User: Which surface of the target, an ACT domain-containing protein, does this 70-residue minibinder cover?

Target: MQRPDSQRFDSQHLTAHRSETVSAARLPTACFSLNGRSSPGLMPRVLELFAKRDLVPSAFVARTQGADGDELSIDVQMEGMDRDLADYVARCMRQIVGVEVVLVSEKRFGVTA

Starting binder: MSKLSFEELVIEKAKRDVKEPKGDPTLYEGEPYYDEEGNLVATIEVYAKDEGEEYLIYSGKATKKEKEEQ

Computed backbone of the complex, before any changes:
């Protein structure tokens, strides 16, 4: 299949868009889900793990749970984080006092390419 | 009712992360085991179908600290 016919202009899809179509936005998303004891220091300690690496989470959600609000559930998403770093960050989360369960996962983009 | 078991919690978290999969997704949870530090560990994977092909769309590893009784 060749280029379109001469009745069309020559730059149908070549004009400078190459650098914009290849972006890191299509990399997998690292997901972190923590459950632990509710305390005012827990959320800052989790966020520090990203801030000290000059990273801004793509999403951060915290909810109190349990009968008396004594549990804290924290979900964090970080687009484009590599697997080795995500595993390390998850290990750091497990060291935070009061954290009981940590799920570290990778969510892939579900379209072709 | 009791709290969710570790295995049920892992499945529930994975389902929340993968809330709009195409096709009929399949969840596979590995058998839980204890690591060298005594923590309970489980893995989970989710596959979705698109145009008759299965794709891995989610993979994760959950760790639960085992508390000492006081």
């Amino acid at each position: 299949m060749q280029r379109p016919d001469s009745q069309r202009f020559d730059s149908q899809h070549l004009t400078a868009h190459r650098s914009e179509t290849v972006s890191a936005a299509r990399l997998p998303t690292a997901c972190f889900s923590l459950n632990g004891r509710s305390s005012p220091g827990l959320m800052p300690r989790v966020l520090e793990l990203f801030a000290k690496r000059d990273l801004v989470p793509s999403a951060f959600v915290a909810r109190t749970q349990g009968a008396d609000g004594d549990e804290l559930s924290i979900d964090v998403q970080m687009e484009g984080m590599d697997r080795d770093l995500a595993d390390y960050v998850a290990r750091c989360m497990r060291q935070i006092v009061g954290v009981e369960v940590v799920l570290v996962s990778e969510k892939r983009f579900g379209v072709t390419a | 009712m009791s709290k969710l078991s570790f295995e049920e919690l892992v499945i529930e978290k994975a389902k929340r992360d993968v809330k709009e999969p195409k096709g009929d997704p399949t969840l596979y949870e590995g058998e839980p085991y204890y690591d060298e530090e005594g923590n309970l560990v489980a893995t989970i994977e989710v596959y979705a179908k698109d145009e008759g092909e299965e794709y891995l769309i989610y993979s994760g590893k959950a760790t639960k600290k085992e508390k000492e009784e006081q």

Model: It covers a face and an edge of the target's sheet. All structures and outcomes here are computed predictions, and none comes from an assay. The binder's fourth strand pairs with the backbone of target V102, V104, E106 and R108. Its first helix lies across the sheet, setting L9 against target V101, K13 against target S33, N35 and L103, and D17 against target C31, while binder R16 forms a salt bridge with target D75.

User: Does D17Y/G60V reduce the binder's predicted affinity for the target?

Model: Yes, it is predicted to reduce it sharply. Binder D17 rests on target C31, and G60, in the pairing strand, grazes target L103, V104 and S105. Larger side chains may crowd either spot, but the variant has no reliable placement to show this.

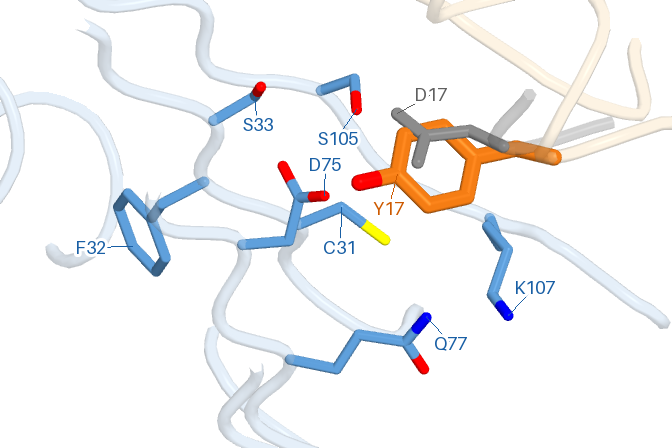
D17Y is shown near target C31, S33 and K107, with the old side chain gray, the new one orange and target residues blue. These views use one predicted model apiece and draw its polar contacts as dashes; the discussion ignores those that don't recur across predictions.

User: If the L56Q/S59M variant were made, would it be expected to lose grip?

Model: Yes, its modelled grip loosens greatly. In the binder's fourth strand, L56 skims target R108 and S59 pairs with the backbone of target E106. Methionine could in principle keep that bond, and with no dependable pose the loss goes unexplained.

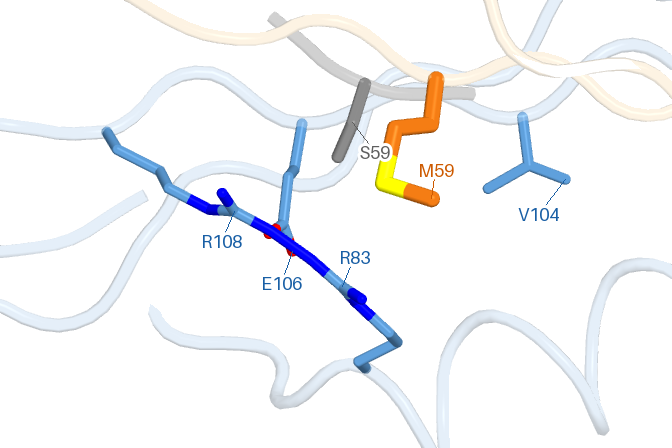
S59M is shown with target R83, V104, E106 and R108.

User: Is the A62H/K64R variant predicted to hold on more tightly?

Model: Seemingly not; its computed grip is far looser. Further along that strand, binder A62 lies against target L103 and binder K64 against target V101. Histidine may be too bulky for alanine's space, though the docking is uncertain and neither mutation is tested alone.

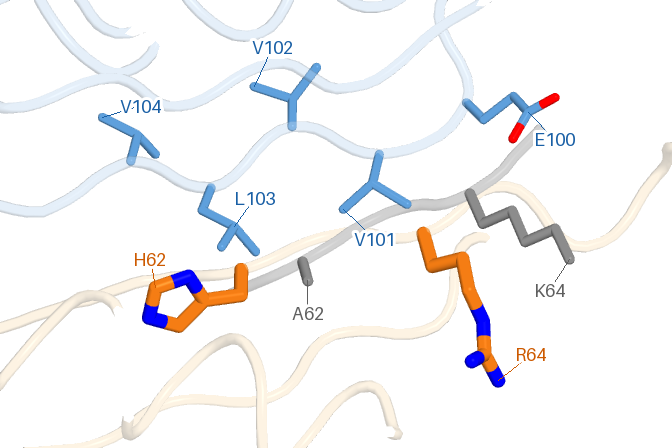
A62H/K64R is shown beside target E100 through V104.

User: True or false: Y58L/K64V would cost some predicted binding.

Model: True, much of the predicted binding is lost. Binder Y58 hydrogen-bonds to target S105 and leans on target K107, and leucine lacks both its hydroxyl and its ring. That may matter, as may shortening binder K64 beside target V101, but no trustworthy pose emerges.

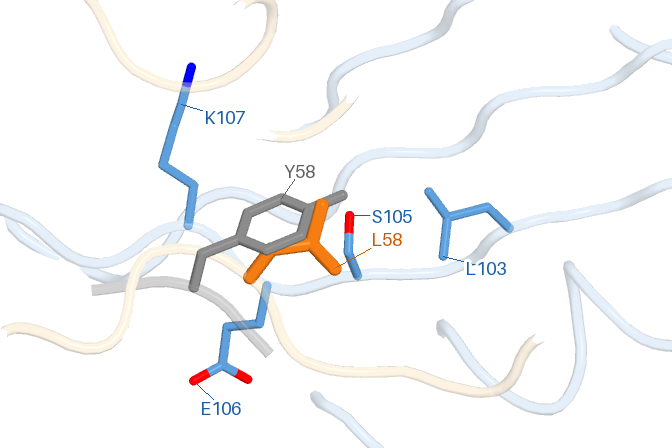
Y58L is overlaid on the earlier pose near target S105 and K107.

User: Where does L9F/K13A/T63V land relative to the baseline, still the starting design?

Model: Above it in the predictions, so it becomes the baseline. The pose shifts, and where binder L9 met only target V101, F9 spreads over target S33, N35, V101 and L103. Binder A13 gives up lysine's hydrogen bonds to target S33 and N35, so the ring plausibly takes over that patch. Binder V63 keeps threonine's contact with target R94 and backbone bond to target V102. The gain belongs to the mutations jointly.

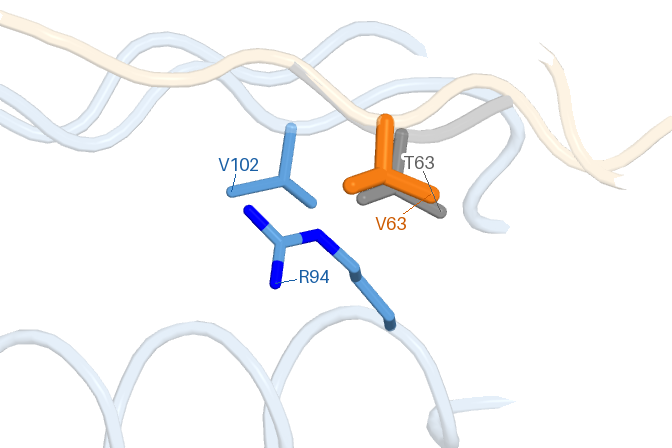
T63V is shown with target R94 and V102.

User: Does F9M/L56F/K61L reduce the modelled affinity?

Model: Yes, modelled affinity falls steeply, and the binder finds no convincing position. Methionine may cover the sheet less well than the flat ring of binder F9. However, binder L56, near target R108, and K61, paired with target V104, change too, so the cause stays open.

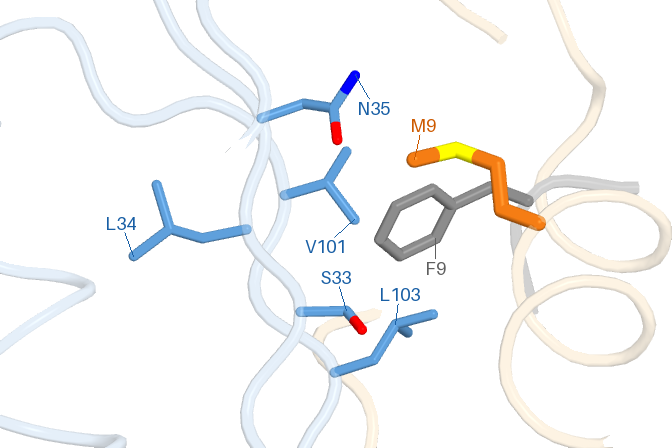
F9M is shown among target S33, L34, N35, V101 and L103.

User: Would an F9V/E69D variant be expected to lose grip?

Model: Yes, its predicted grip loosens a great deal. Binder V9 retains only target N35 from the ring's patch, and the pose shifts, with binder R16 now pressing on target D75. Binder loop position 69 makes no lasting contact in either form, which points to the missing ring.

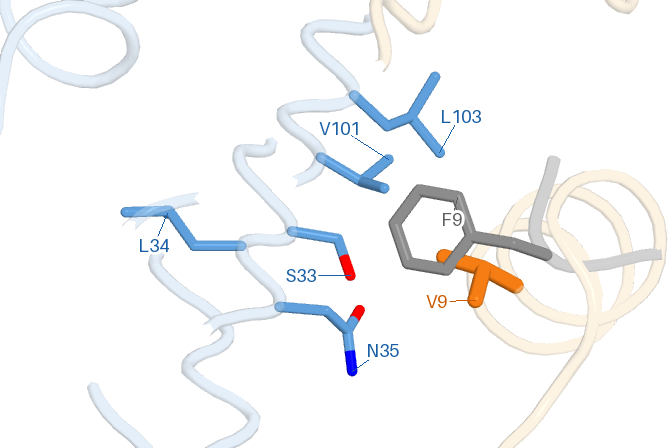
F9V is shown with target S33, N35, V101 and L103.

User: Does the P21Y/D50E variant hold on more tightly in the predictions?

Model: Seemingly yes; its predicted hold improves, and both mutations carry forward. Binder P21, in a loop, has no steady contact, whereas Y21 rests on target F109. As the pose adjusts, binder E20 also reaches that ring and forms a salt bridge with target K107. In the binder's third strand, E50 loses aspartate's faint touch on target M1, so the loop seems the likelier source of the gain.

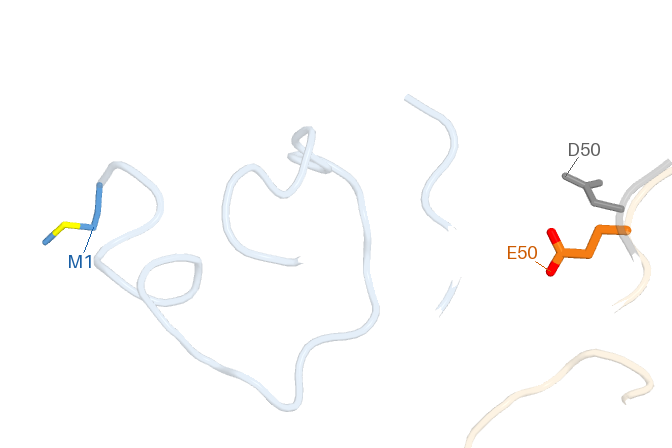
D50E is shown with target M1.

User: True or false: F6M/D17N would cost the binder some modelled binding.

Model: False; it gains modelled binding and becomes the baseline. Binder N17 keeps aspartate's contact with target C31 and backbone hydrogen bond to target K107, and adds a hydrogen bond to target S33. A neutral amide may also sit more comfortably near the target's acidic D75. In the same helix, M6 replaces phenylalanine against target V101, which binder M1 now touches too, while binder K65 loses its backbone bond to target E100.

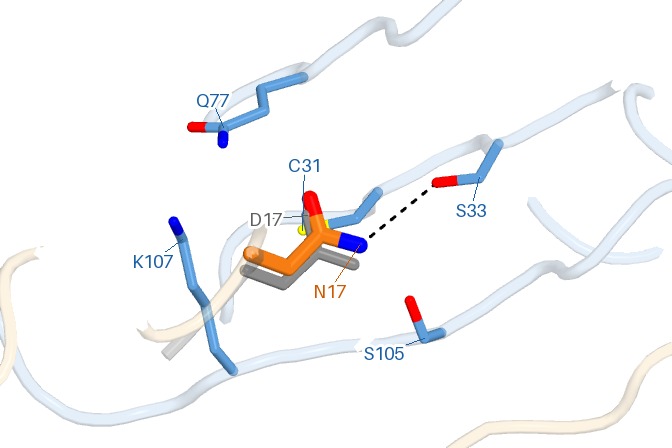
D17N is shown near target C31, S33 and K107.

User: Where does S59V/G60R land relative to that baseline?

Model: Far below it, by prediction, with no reliable pose. Binder S59 pairs with target E106, and G60 lies beside target L103 through S105. Arginine in place of glycine could force the strands apart, though valine may contribute.

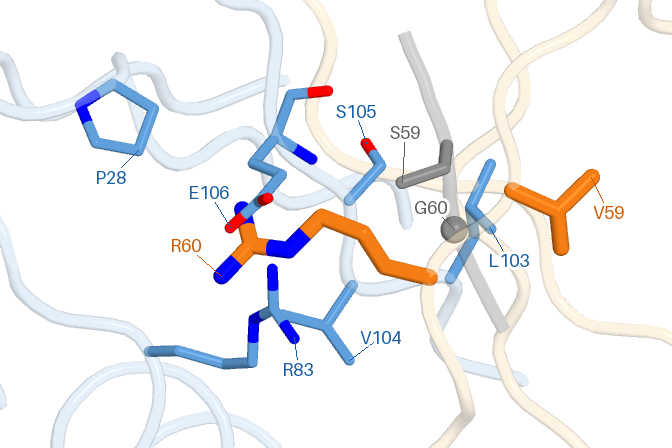
S59V/G60R is overlaid on the earlier pose near target L103 through E106.

User: Does F9L/N17I/A62M reduce the computed affinity?

Model: Yes, computed affinity drops heavily. Binder L9 keeps none of the ring's steady contacts, and I17 trades asparagine's hydrogen bonds for packing against target K107 and F109. The bridge from binder R16 to target D75 also goes. Binder M62 reaches target V101 as well as L103, evidently without making up the difference.

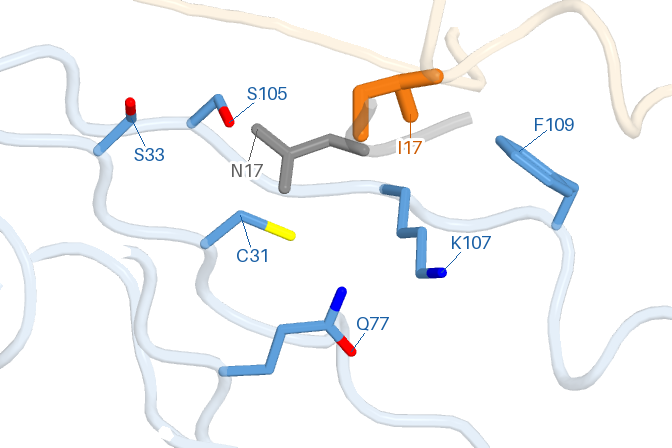
N17I is shown with target C31, S33, K107 and F109.

User: If N17D/Y21L/V63T were made, would its predicted grip slip?

Model: Yes, it is expected to loosen. Binder D17 loses the bond to target S33 and puts a negative charge near target D75. Binder L21 meets target V111 instead of F109, and binder V18 and E20 leave that ring too. Binder T63 keeps valine's contacts, so the other mutations look more responsible.

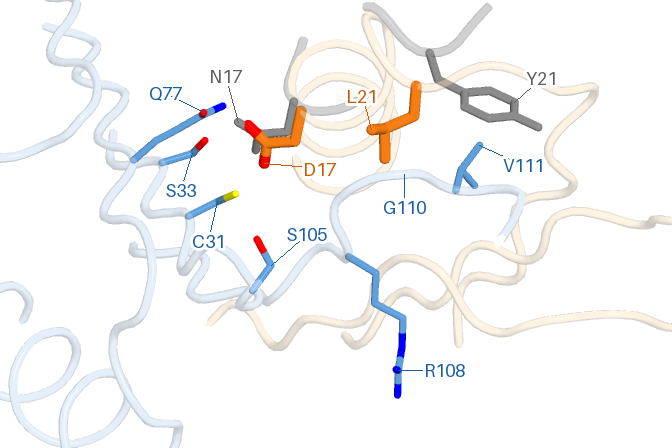
N17D/Y21L is shown near target C31, S33 and V111.

User: Is R16Q/N17D/E20Q modelled to hold on more tightly?

Model: Seemingly not; its modelled grip loosens. Neither glutamine makes a steady contact, so the salt bridges from binder R16 to target D75 and binder E20 to target K107 vanish. Binder D17 again lacks the bond to target S33. Poorer polar matching is a reasonable explanation.

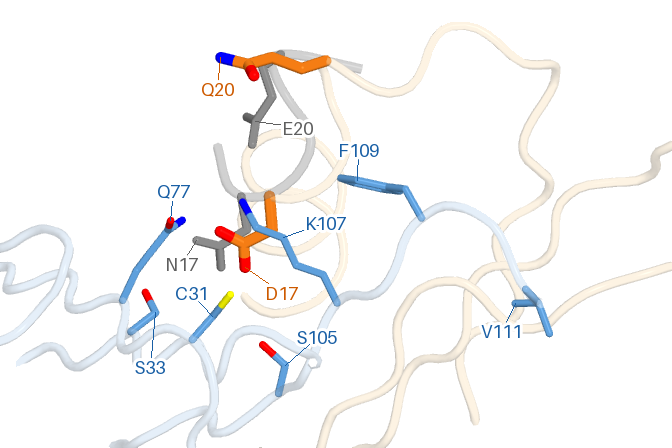
N17D/E20Q is shown with target S33, K107 and F109.

User: True or false: F9L/N17I would cost some computed binding.

Model: True, and the computed loss is large. In a shifted pose, binder L9 only brushes target N35 and V101, while I17 lies against target K107 and F109 without asparagine's hydrogen bonds. Binder R16 loses its bridge to target D75. This step shows that the pair is damaging even without A62M.

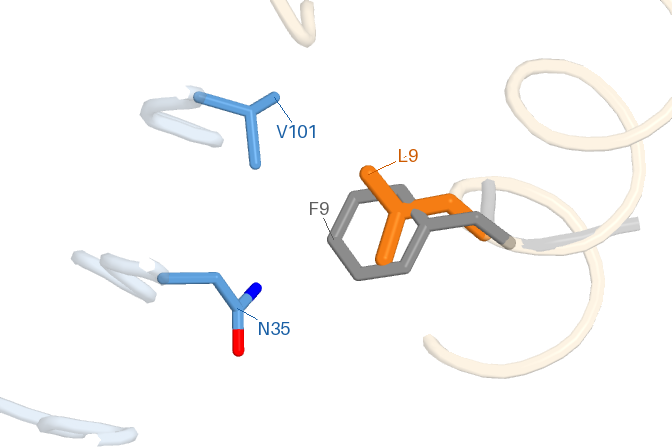
F9L is shown near target N35 and V101, with the old binder overlaid on the new pose.

User: Where does R16N/Y58S/K61F land relative to the baseline?

Model: Below it, as predicted by the modelling. Binder N16 hardly reaches target D75, losing arginine's salt bridge. Binder S58 bonds to the backbone of target E106 and still touches target K107, but gives up tyrosine's contacts with target S105. Binder F61 keeps its backbone pairing and adds packing against target D87 and V104, apparently too little to compensate.

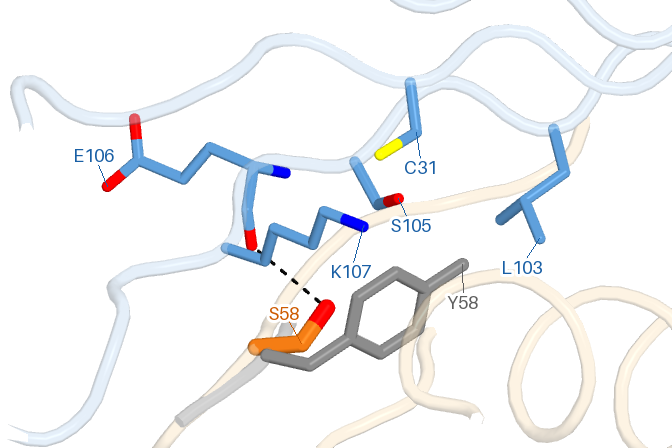
Y58S is shown with target S105, E106 and K107.

User: Does E20I/Y21F reduce the predicted affinity?

Model: Yes, predicted affinity falls a long way. Binder E20's bridge to target K107 disappears, and both loop positions leave target F109 as the pose shifts, I20 moving to target C31 and F21 to target S105. The charge and the hydroxyl may help position this loop, but their roles are not separated.

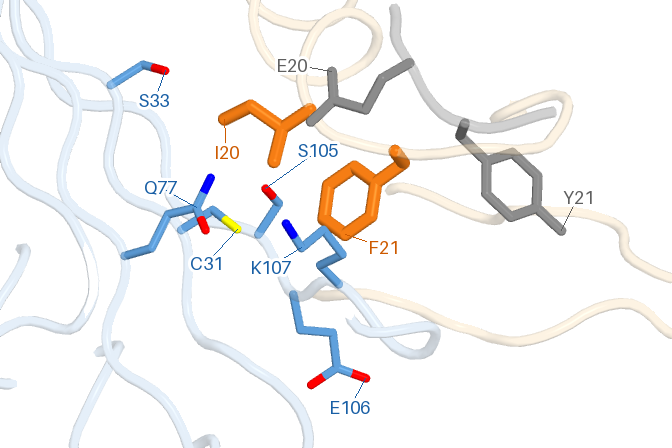
E20I/Y21F is shown near target C31, S105 and K107, with the old binder overlaid on the new pose.

User: Would an S59I/G60Y variant be expected to lose grip?

Model: Yes, its computed grip weakens severely, leaving no credible pose. Binder S59 pairs with target E106, and G60 skims the same target strand. Crowding would fit the earlier valine and arginine results at binder position 60, though that glycine never changes alone.

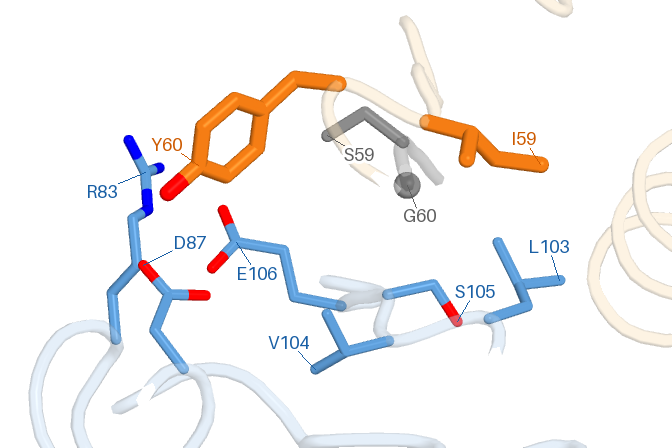
S59I/G60Y is overlaid on the earlier pose near target R83, D87 and L103 through E106.

User: Which design comes out best overall?

Model: The one carrying F6M/L9F/K13A/D17N/P21Y/D50E/T63V. It is predicted to bind far better than the start, with a confidently modelled interface.

Final binder: MSKLSMEEFVIEAAKRNVKEYKGDPTLYEGEPYYDEEGNLVATIEVYAKEEGEEYLIYSGKAVKKEKEEQ

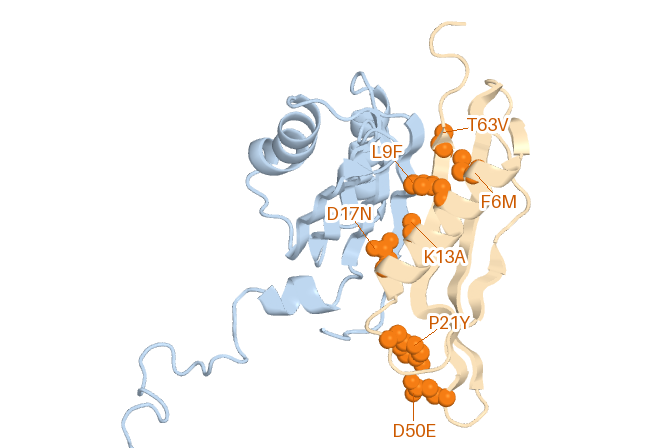
The final complex is shown with the target pale blue, the binder pale orange and the side chains that differ from the start as orange spheres.

User: What does this target want from a binder?

Model: The predictions favor a strand that extends the target's sheet, with binder positions 57, 59, 61 and 63 pairing with target R108, E106, V104 and V102. Along it, they favor keeping binder Y58 against target S105 and K107, and small residues at binder 59 and 60.

On the binder's helix, they favor an aromatic ring at 9 covering target S33 through N35, V101 and L103, alongside alanine at 13. Binder 17 suits a neutral amide that bonds to target S33, and binder 16 a positive charge facing target D75. In the following loop, they favor glutamate at 20 for target K107 and tyrosine at 21 for target F109.

They disfavor replacing the ring at binder 9 with an aliphatic side chain, putting an acidic or greasy residue at 17, removing the salt bridges, and adding bulk at 59 and 60. Every step combines mutations, so each preference for a single position remains an inference.